Student: The target is a DUF1311 domain-containing protein from Gammaproteobacteria, possibly a single domain of it: MGSLRSLRLLRRQLSLGVRPMRIYVHTLRSIALIVLGLCSVDSVQASTAQCDGNTLEIQTCMAKKLDKANTRLARYLTAAQARIDKDFGSRPNLKTAQAAWVHYRELECGDVFELWAQGTYRTTASSECMLRLTKERTHEIWQAYLTYQDSTPPLLPEPR

The starting design is an 87-residue minibinder: SEKLREFLKKLSKKQKRAFKDLLENGPEGEDRAKAILKFMAKNGYKFEGGSSVDSDDDSDLSEEDQSFFFLFLSMTPPSLLSMLRSV

Predicted complex (target, then binder):
Amino acid sequence: MGSLRSLRLLRRQLSLGVRPMRIYVHTLRSIALIVLGLCSVDSVQASTAQCDGNTLEIQTCMAKKLDKANTRLARYLTAAQARIDKDFGSRPNLKTAQAAWVHYRELECGDVFELWAQGTYRTTASSECMLRLTKERTHEIWQAYLTYQDSTPPLLPEPR
Amino acid sequence: SEKLREFLKKLSKKQKRAFKDLLENGPEGEDRAKAILKFMAKNGYKFEGGSSVDSDDDSDLSEEDQSFFFLFLSMTPPSLLSMLRSV
Repeated sequence: MGSLRSLRLLRRQLSLGVRPMRIYVHTLRSIALIVLGLCSVDSVQASTAQCDGNTLEIQTCMAKKLDKANTRLARYLTAAQARIDKDFGSRPNLKTAQAAWVHYRELECGDVFELWAQGTYRTTASSECMLRLTKERTHEIWQAYLTYQDSTPPLLPEPR
Repeated sequence: SEKLREFLKKLSKKQKRAFKDLLENGPEGEDRAKAILKFMAKNGYKFEGGSSVDSDDDSDLSEEDQSFFFLFLSMTPPSLLSMLRSV
């Protein structure tokens, strides 16, 4: 009986105590912003610089990159499914999770497409969104299913 | 996906219309991926290692069947239609 009342009392104290700590949190945020401002933004943007030319040339180049990324994701998903079947039986439902993720990607990158007006960049921006999310998903699948907690080598290379 | 492009190149006009109809009016998600696999088997694609795509037991899919399943799960109908038009 006492632990539930202690948790409720602690929650109220944390609300009141947070105000003094907000000054220190703001100070820490200022220091962290200086560090983040040094290193974060400029290193992330390079991947799409390889597609150039007119609109059609850029779209063709992006379509090739996305085809390659989807093919690689399928390879990693296939290996993940084989690992699940071998080591976990049917317990993880990878196919259902992947179907939900595909729907998420469609909505997210569809919103990116809509954020650009009738400009020629909207298909490039949407394709960049698709490519980024697909590469990130491949890494997530690798990390979740194709690695071990001990020193056993991963079943496939870390995707870059 | 080169194997997919080669398969699509070999389709007759009638078969291409059937594939387009499947993408536009057929099922979504996992059922779409299964339907595309069945379309390929019905229309002459020979899966390596012997395909079981027409089996009632989906747990026995070959590695190639699984790879195509996840590919078709990830590719959108507009992307597949674009590939069909490009061949």

How does it sit?

Tutor: Mainly on its fourth helix. Binder F70 nestles among target A74, L77, T78, Q81, L94 and K95. Binder F69 lies against target K95, L71 against N70, and L73 against Q98 and A99. Hydrogen bonds join binder S1 to target D67 and Q66 to K95, and backbone hydrogen bonds join binder S67 to target T78 and S74 to R105. All structures and outcomes here are computed, not measured.

Student: Does F69M+F70R improve predicted affinity?

Tutor: No, it drops sharply. Both rings lay against the target, and the variant cannot be placed reliably. Arginine probably suits the largely nonpolar surroundings of binder F70 poorly, though either substitution could contribute.

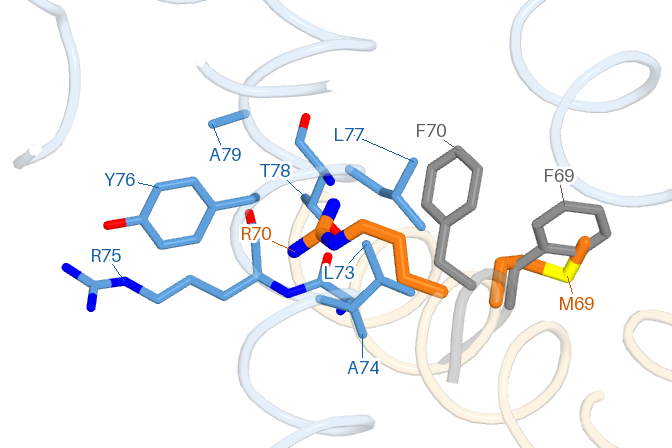
F69M+F70R overlaid on the parent's pose near target A74, L77 and T78, with old side chains gray, new ones orange and target residues blue. In every panel, a dashed line is a polar contact in that particular model; the text follows the consensus of the predictions, so the two can differ.

Student: Does L71M undermine what the parent does well?

Tutor: No, it is predicted to keep pace. Leucine rested against target N70, whereas methionine only grazes T71 and A74. Binder S74 picks up the N70 contact, perhaps compensating. The parent stays.

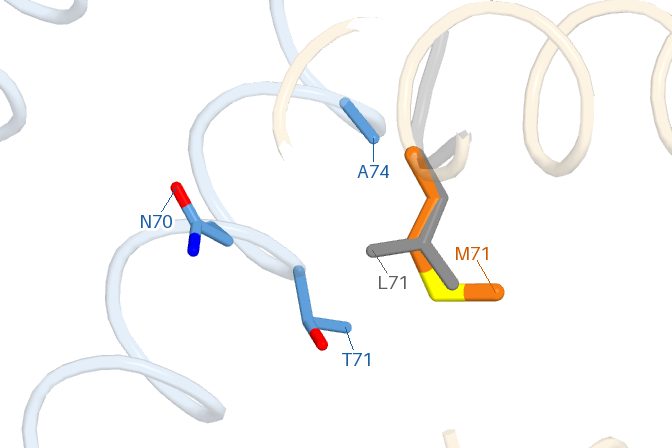
L71M beside target N70, T71 and A74.

Student: Might F70V+L73F bind more poorly?

Tutor: Yes, much poorer binding is expected, and no dependable pose emerges. Valine may underfill the space beside target L77 and L94, while phenylalanine may crowd target Q98 and A99, where leucine fitted.

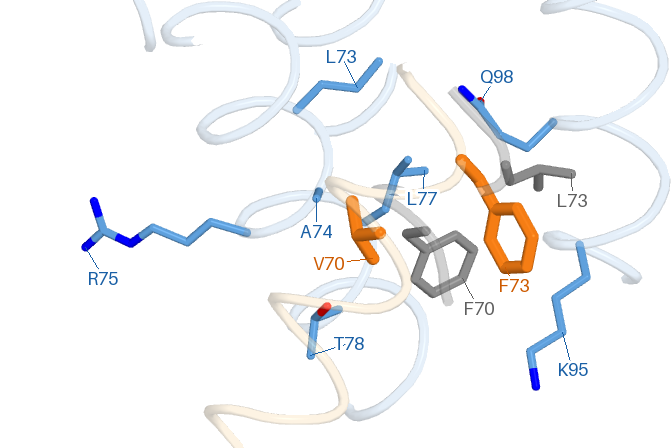
F70V+L73F overlaid on the parent's pose near target L77, K95 and Q98.

Student: Verdict on S1K+F70D?

Tutor: Strongly detrimental, by prediction, with no trustworthy placement. It removes both the serine that bonded to target D67 and the central ring. Burying aspartate beside leucines would probably be costly.

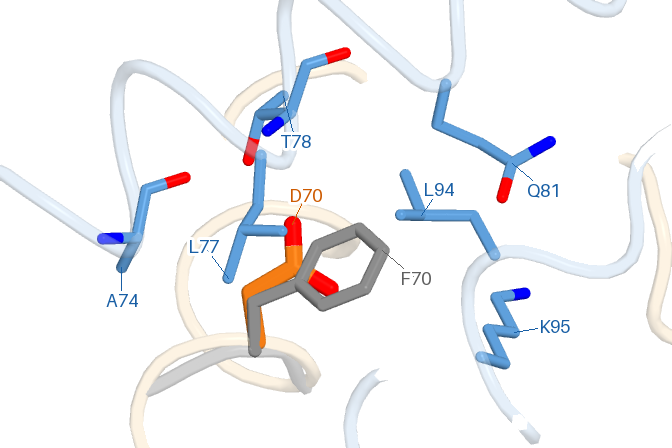
F70D overlaid on the parent's pose near target L77, T78 and L94.

Student: How does F70N+S74T fare against the parent?

Tutor: It is predicted to fare worse. Asparagine still touches target A74 and L77 and hydrogen-bonds to T78, but no longer reaches Q81, L94 or K95. Threonine keeps the backbone bond to target R105 and adds contact with target N70 and L73. Binder Q66 and S67 lose their hydrogen bonds. The gains apparently cannot cover the losses.

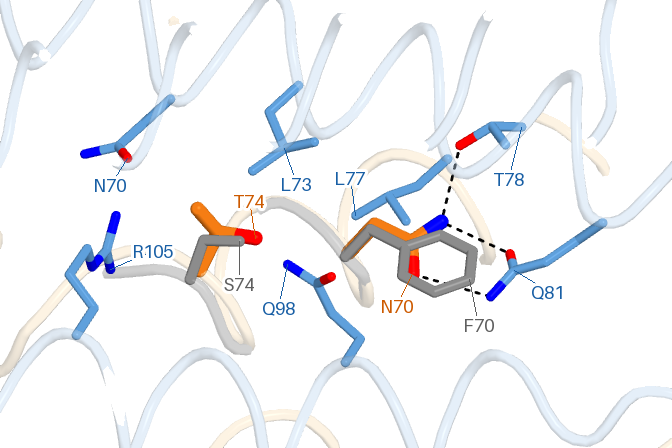
F70N+S74T among target N70, L77, T78 and R105.

Student: Does F70L improve affinity?

Tutor: No, predicted affinity falls steeply, and the pose becomes uncertain. This lone substitution suggests that being hydrophobic is insufficient: the ring's size and flat shape probably matter too.

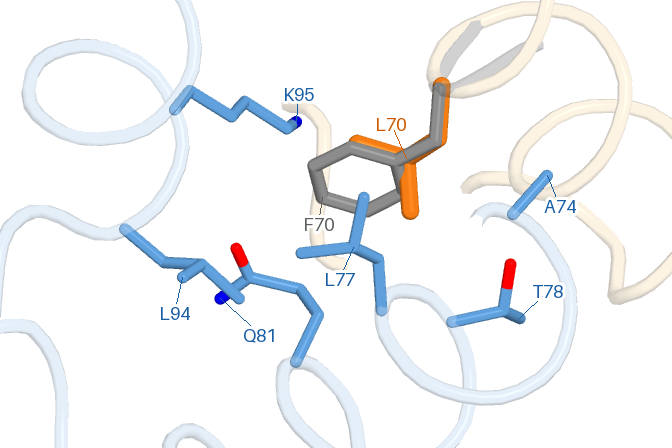
F70L overlaid on the parent's pose near target A74, L77 and L94.

Student: Does E30N+F70R undermine the parent?

Tutor: Yes, severely, in the prediction. Binder E30 only brushed target K95, T96 and A99, so replacing the well-packed F70 is the likelier cause. With paired substitutions and no reliable pose, that remains an inference.

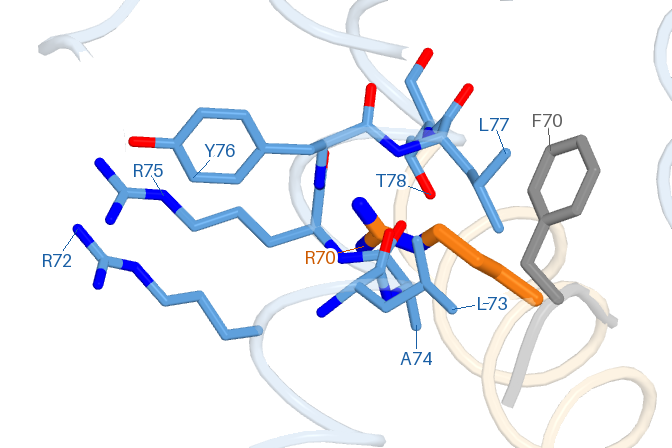
F70R overlaid on the parent's pose near target A74, L77 and T78.

Student: Might S67E bind more poorly?

Tutor: No, it is expected to bind better, and it becomes the parent. Glutamate keeps the backbone bond to target T78 that serine had, and its longer side chain lies along A74, R75 and T78. Its negative charge may also suit R75, although no salt bridge appears.

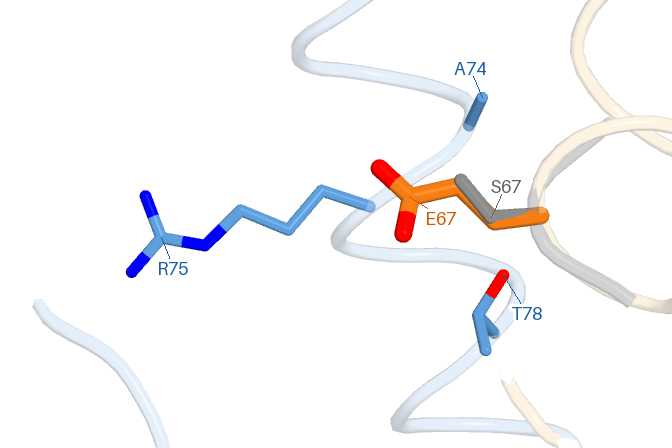
S67E beside target A74, R75 and T78.

Student: Verdict on E30N+M83N?

Tutor: Detrimental, as modelled, and the binder sits differently. In this parent, E30 touches target K95 and A99 and hydrogen-bonds to T96; its replacement meets target K68 instead. Binder position 83 trades a faint touch on target D67 for a hydrogen bond to T78. Either substitution could drive the shift.

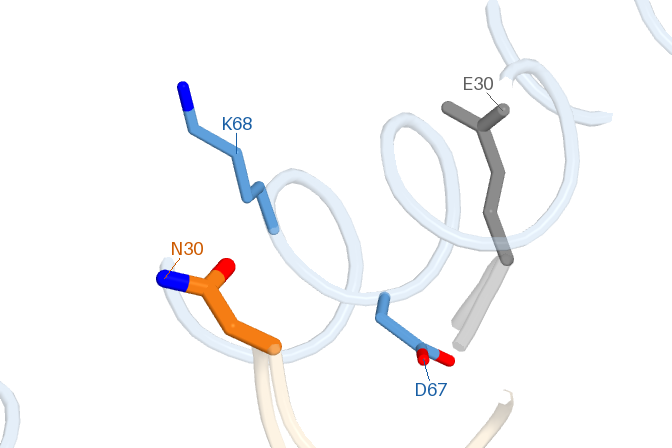
E30N near target D67 and K68, with the parent overlaid on the new pose.

Student: How does E67Y fare?

Tutor: Far worse, by prediction, with no convincing pose. Glutamate fitted along target A74, R75 and T78, and the smaller serine was tolerated, so a bulky, rigid ring may simply lack room.

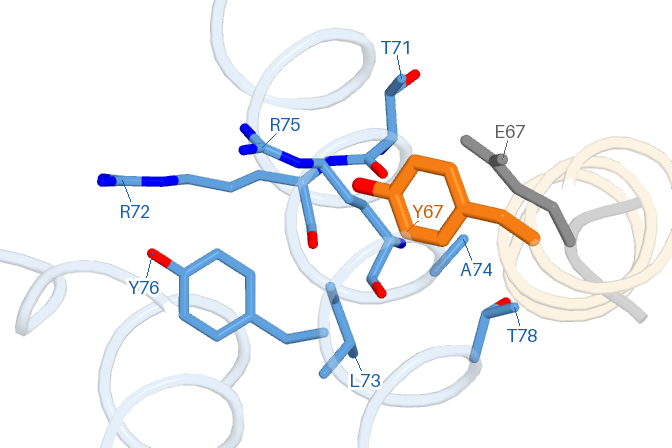
E67Y overlaid on the parent's pose near target A74, R75 and T78.

Student: Does F70A improve affinity?

Tutor: No, computed affinity plunges, and the binder has no clear placement. A methyl group presumably leaves empty most of the space that the ring filled beside target L77 and L94.

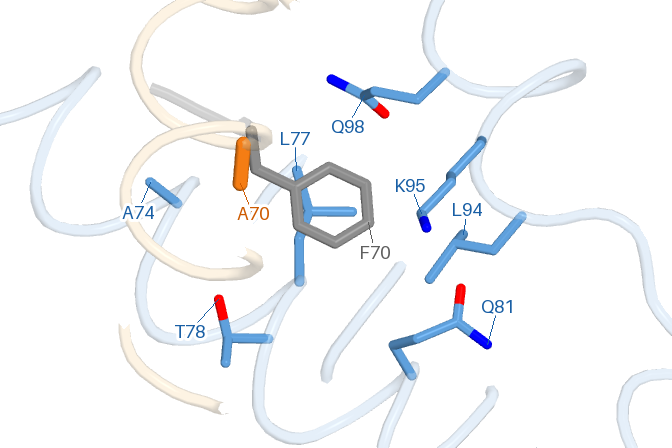
F70A overlaid on the parent's pose near target L77, T78 and L94.

Student: Does D58I+D65A undermine the parent?

Tutor: No, it is predicted to build on it, and becomes the new parent, retaining S67E. Binder loop position 58 exchanges a salt bridge with target K95 for packing against Q81. Binder E30 now pairs with K95, and S59 hydrogen-bonds to target D85. Meanwhile, binder Q66 loses its bond to K95, and F70 its contacts with Q81 and K95. Position 65, on the binder's fourth helix, has no lasting contact either way, but alanine may stabilize that helix, so the credit belongs to the pair.

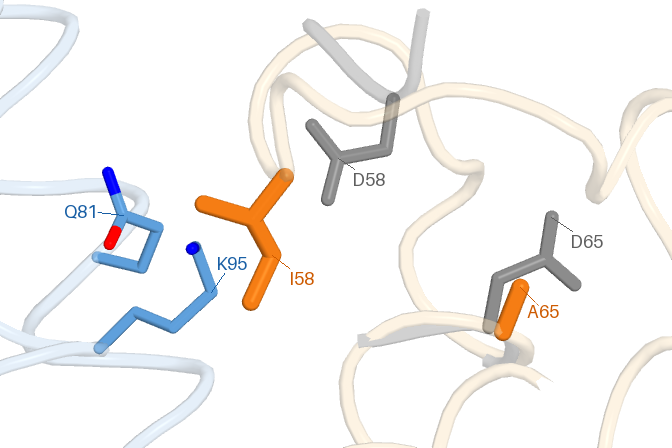
D58I+D65A with target Q81 and K95, the earlier binder overlaid on the new pose.

Student: Might F69V bind more poorly?

Tutor: Yes, poorer binding is expected. Valine still touches target K95, but probably covers less of the lysine's hydrocarbon stem than the ring did. Binder E67 also loses contact with target R75. Binder F70 regains target Q81 and K95, and D56 gains a backbone bond to K95, evidently without making up the difference.

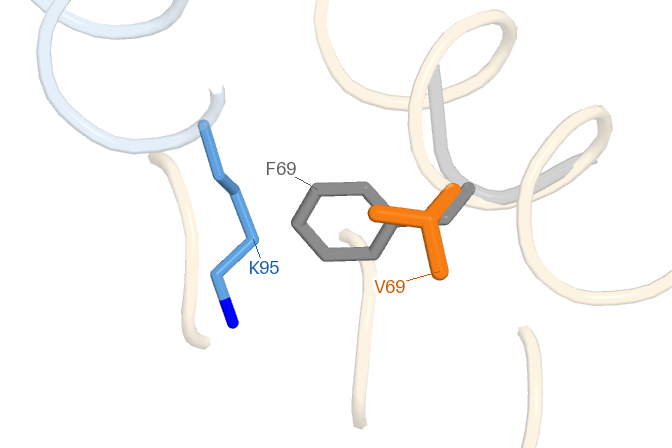
F69V beside target K95.

Student: Verdict on E30G?

Tutor: Predicted to be detrimental. Glycine gives up the salt bridge to target K95 and the packing against K95 and A99, and may loosen the binder's third helix. A new backbone bond between binder D56 and K95 seems an inadequate replacement.

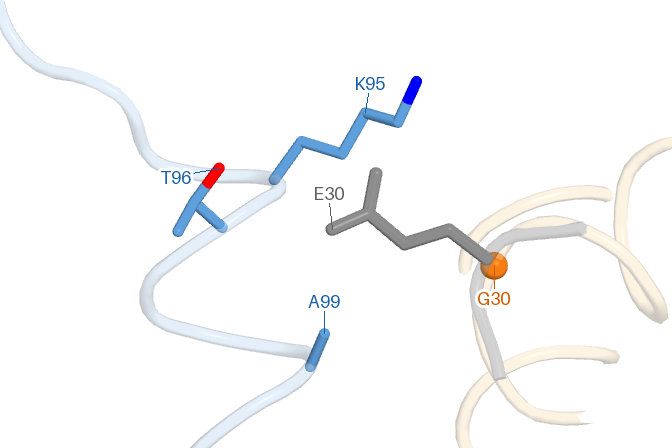
E30G near target K95, T96 and A99.

Student: How does D56A+F69R fare?

Tutor: Much worse, as computed. Binder position 56 only skims target K95 before and after. Arginine, however, puts a positive charge close to that lysine, where a neutral ring rested. Repulsion is a plausible cause, though this design does not isolate it.

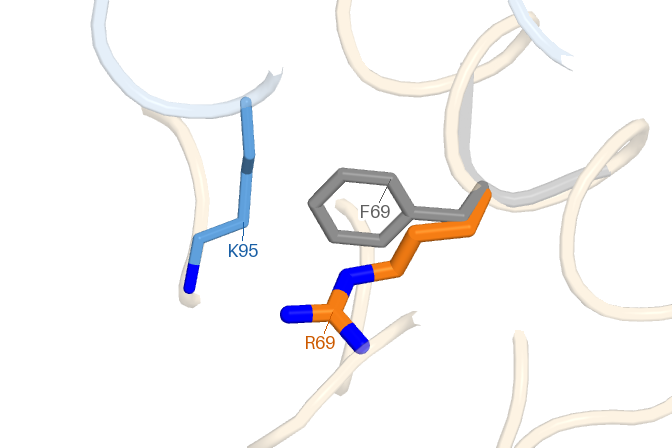
F69R beside target K95.

Student: Does E30A+T76S improve affinity?

Tutor: No, predicted affinity drops greatly. Alanine loses the salt bridge to target K95 and the packing on K95 and A99, while serine loses threonine's light touch on target M130. Alanine favors helices, so the missing glutamate contacts fit both this design and E30G better than flexibility does. T76S may also contribute; the contacts don't explain why this drop is larger.

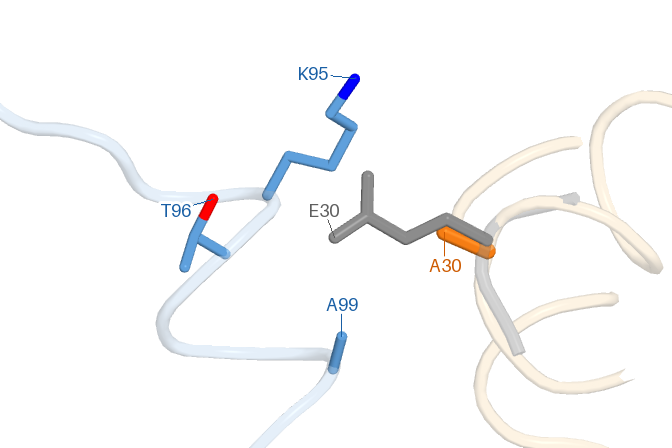
E30A near target K95, T96 and A99.

Student: Which design ranks best overall?

Tutor: S67E+D58I+D65A, predicted to be far better than the start, with a confidently modelled interface: SEKLREFLKKLSKKQKRAFKDLLENGPEGEDRAKAILKFMAKNGYKFEGGSSVDSDDISDLSEEAQEFFFLFLSMTPPSLLSMLRSV

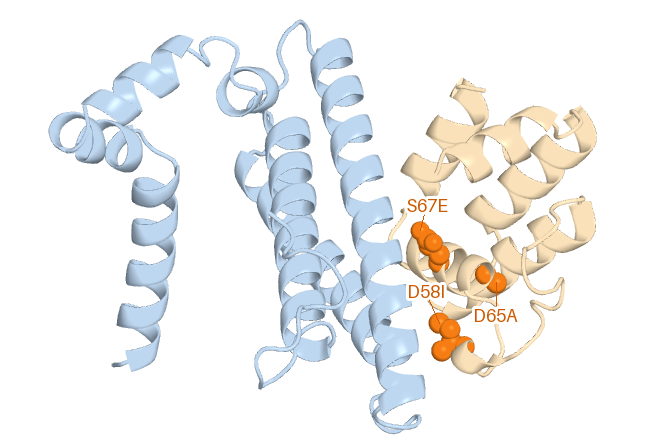
The final complex, with the target pale blue, the binder pale orange and the S67E+D58I+D65A side chains as orange spheres.

Student: What does this target want from a binder?

Tutor: The predictions favor phenylalanine at binder position 70, against target A74, L77, T78 and L94; every design replacing it ranks lower. Around target K95, they favor a ring at binder position 69 and glutamate at 30. Glutamate also suits binder position 67, along target A74, R75 and T78, and binder I58 and A65 are favored as a pair. Binder S1, S59, L71, L73 and S74 supply supporting contacts, with methionine tolerated at 71. The predictions argue against smaller or charged side chains at binder position 70, valine or probably a positive charge at 69, tyrosine at 67, and trimming away the glutamate at 30.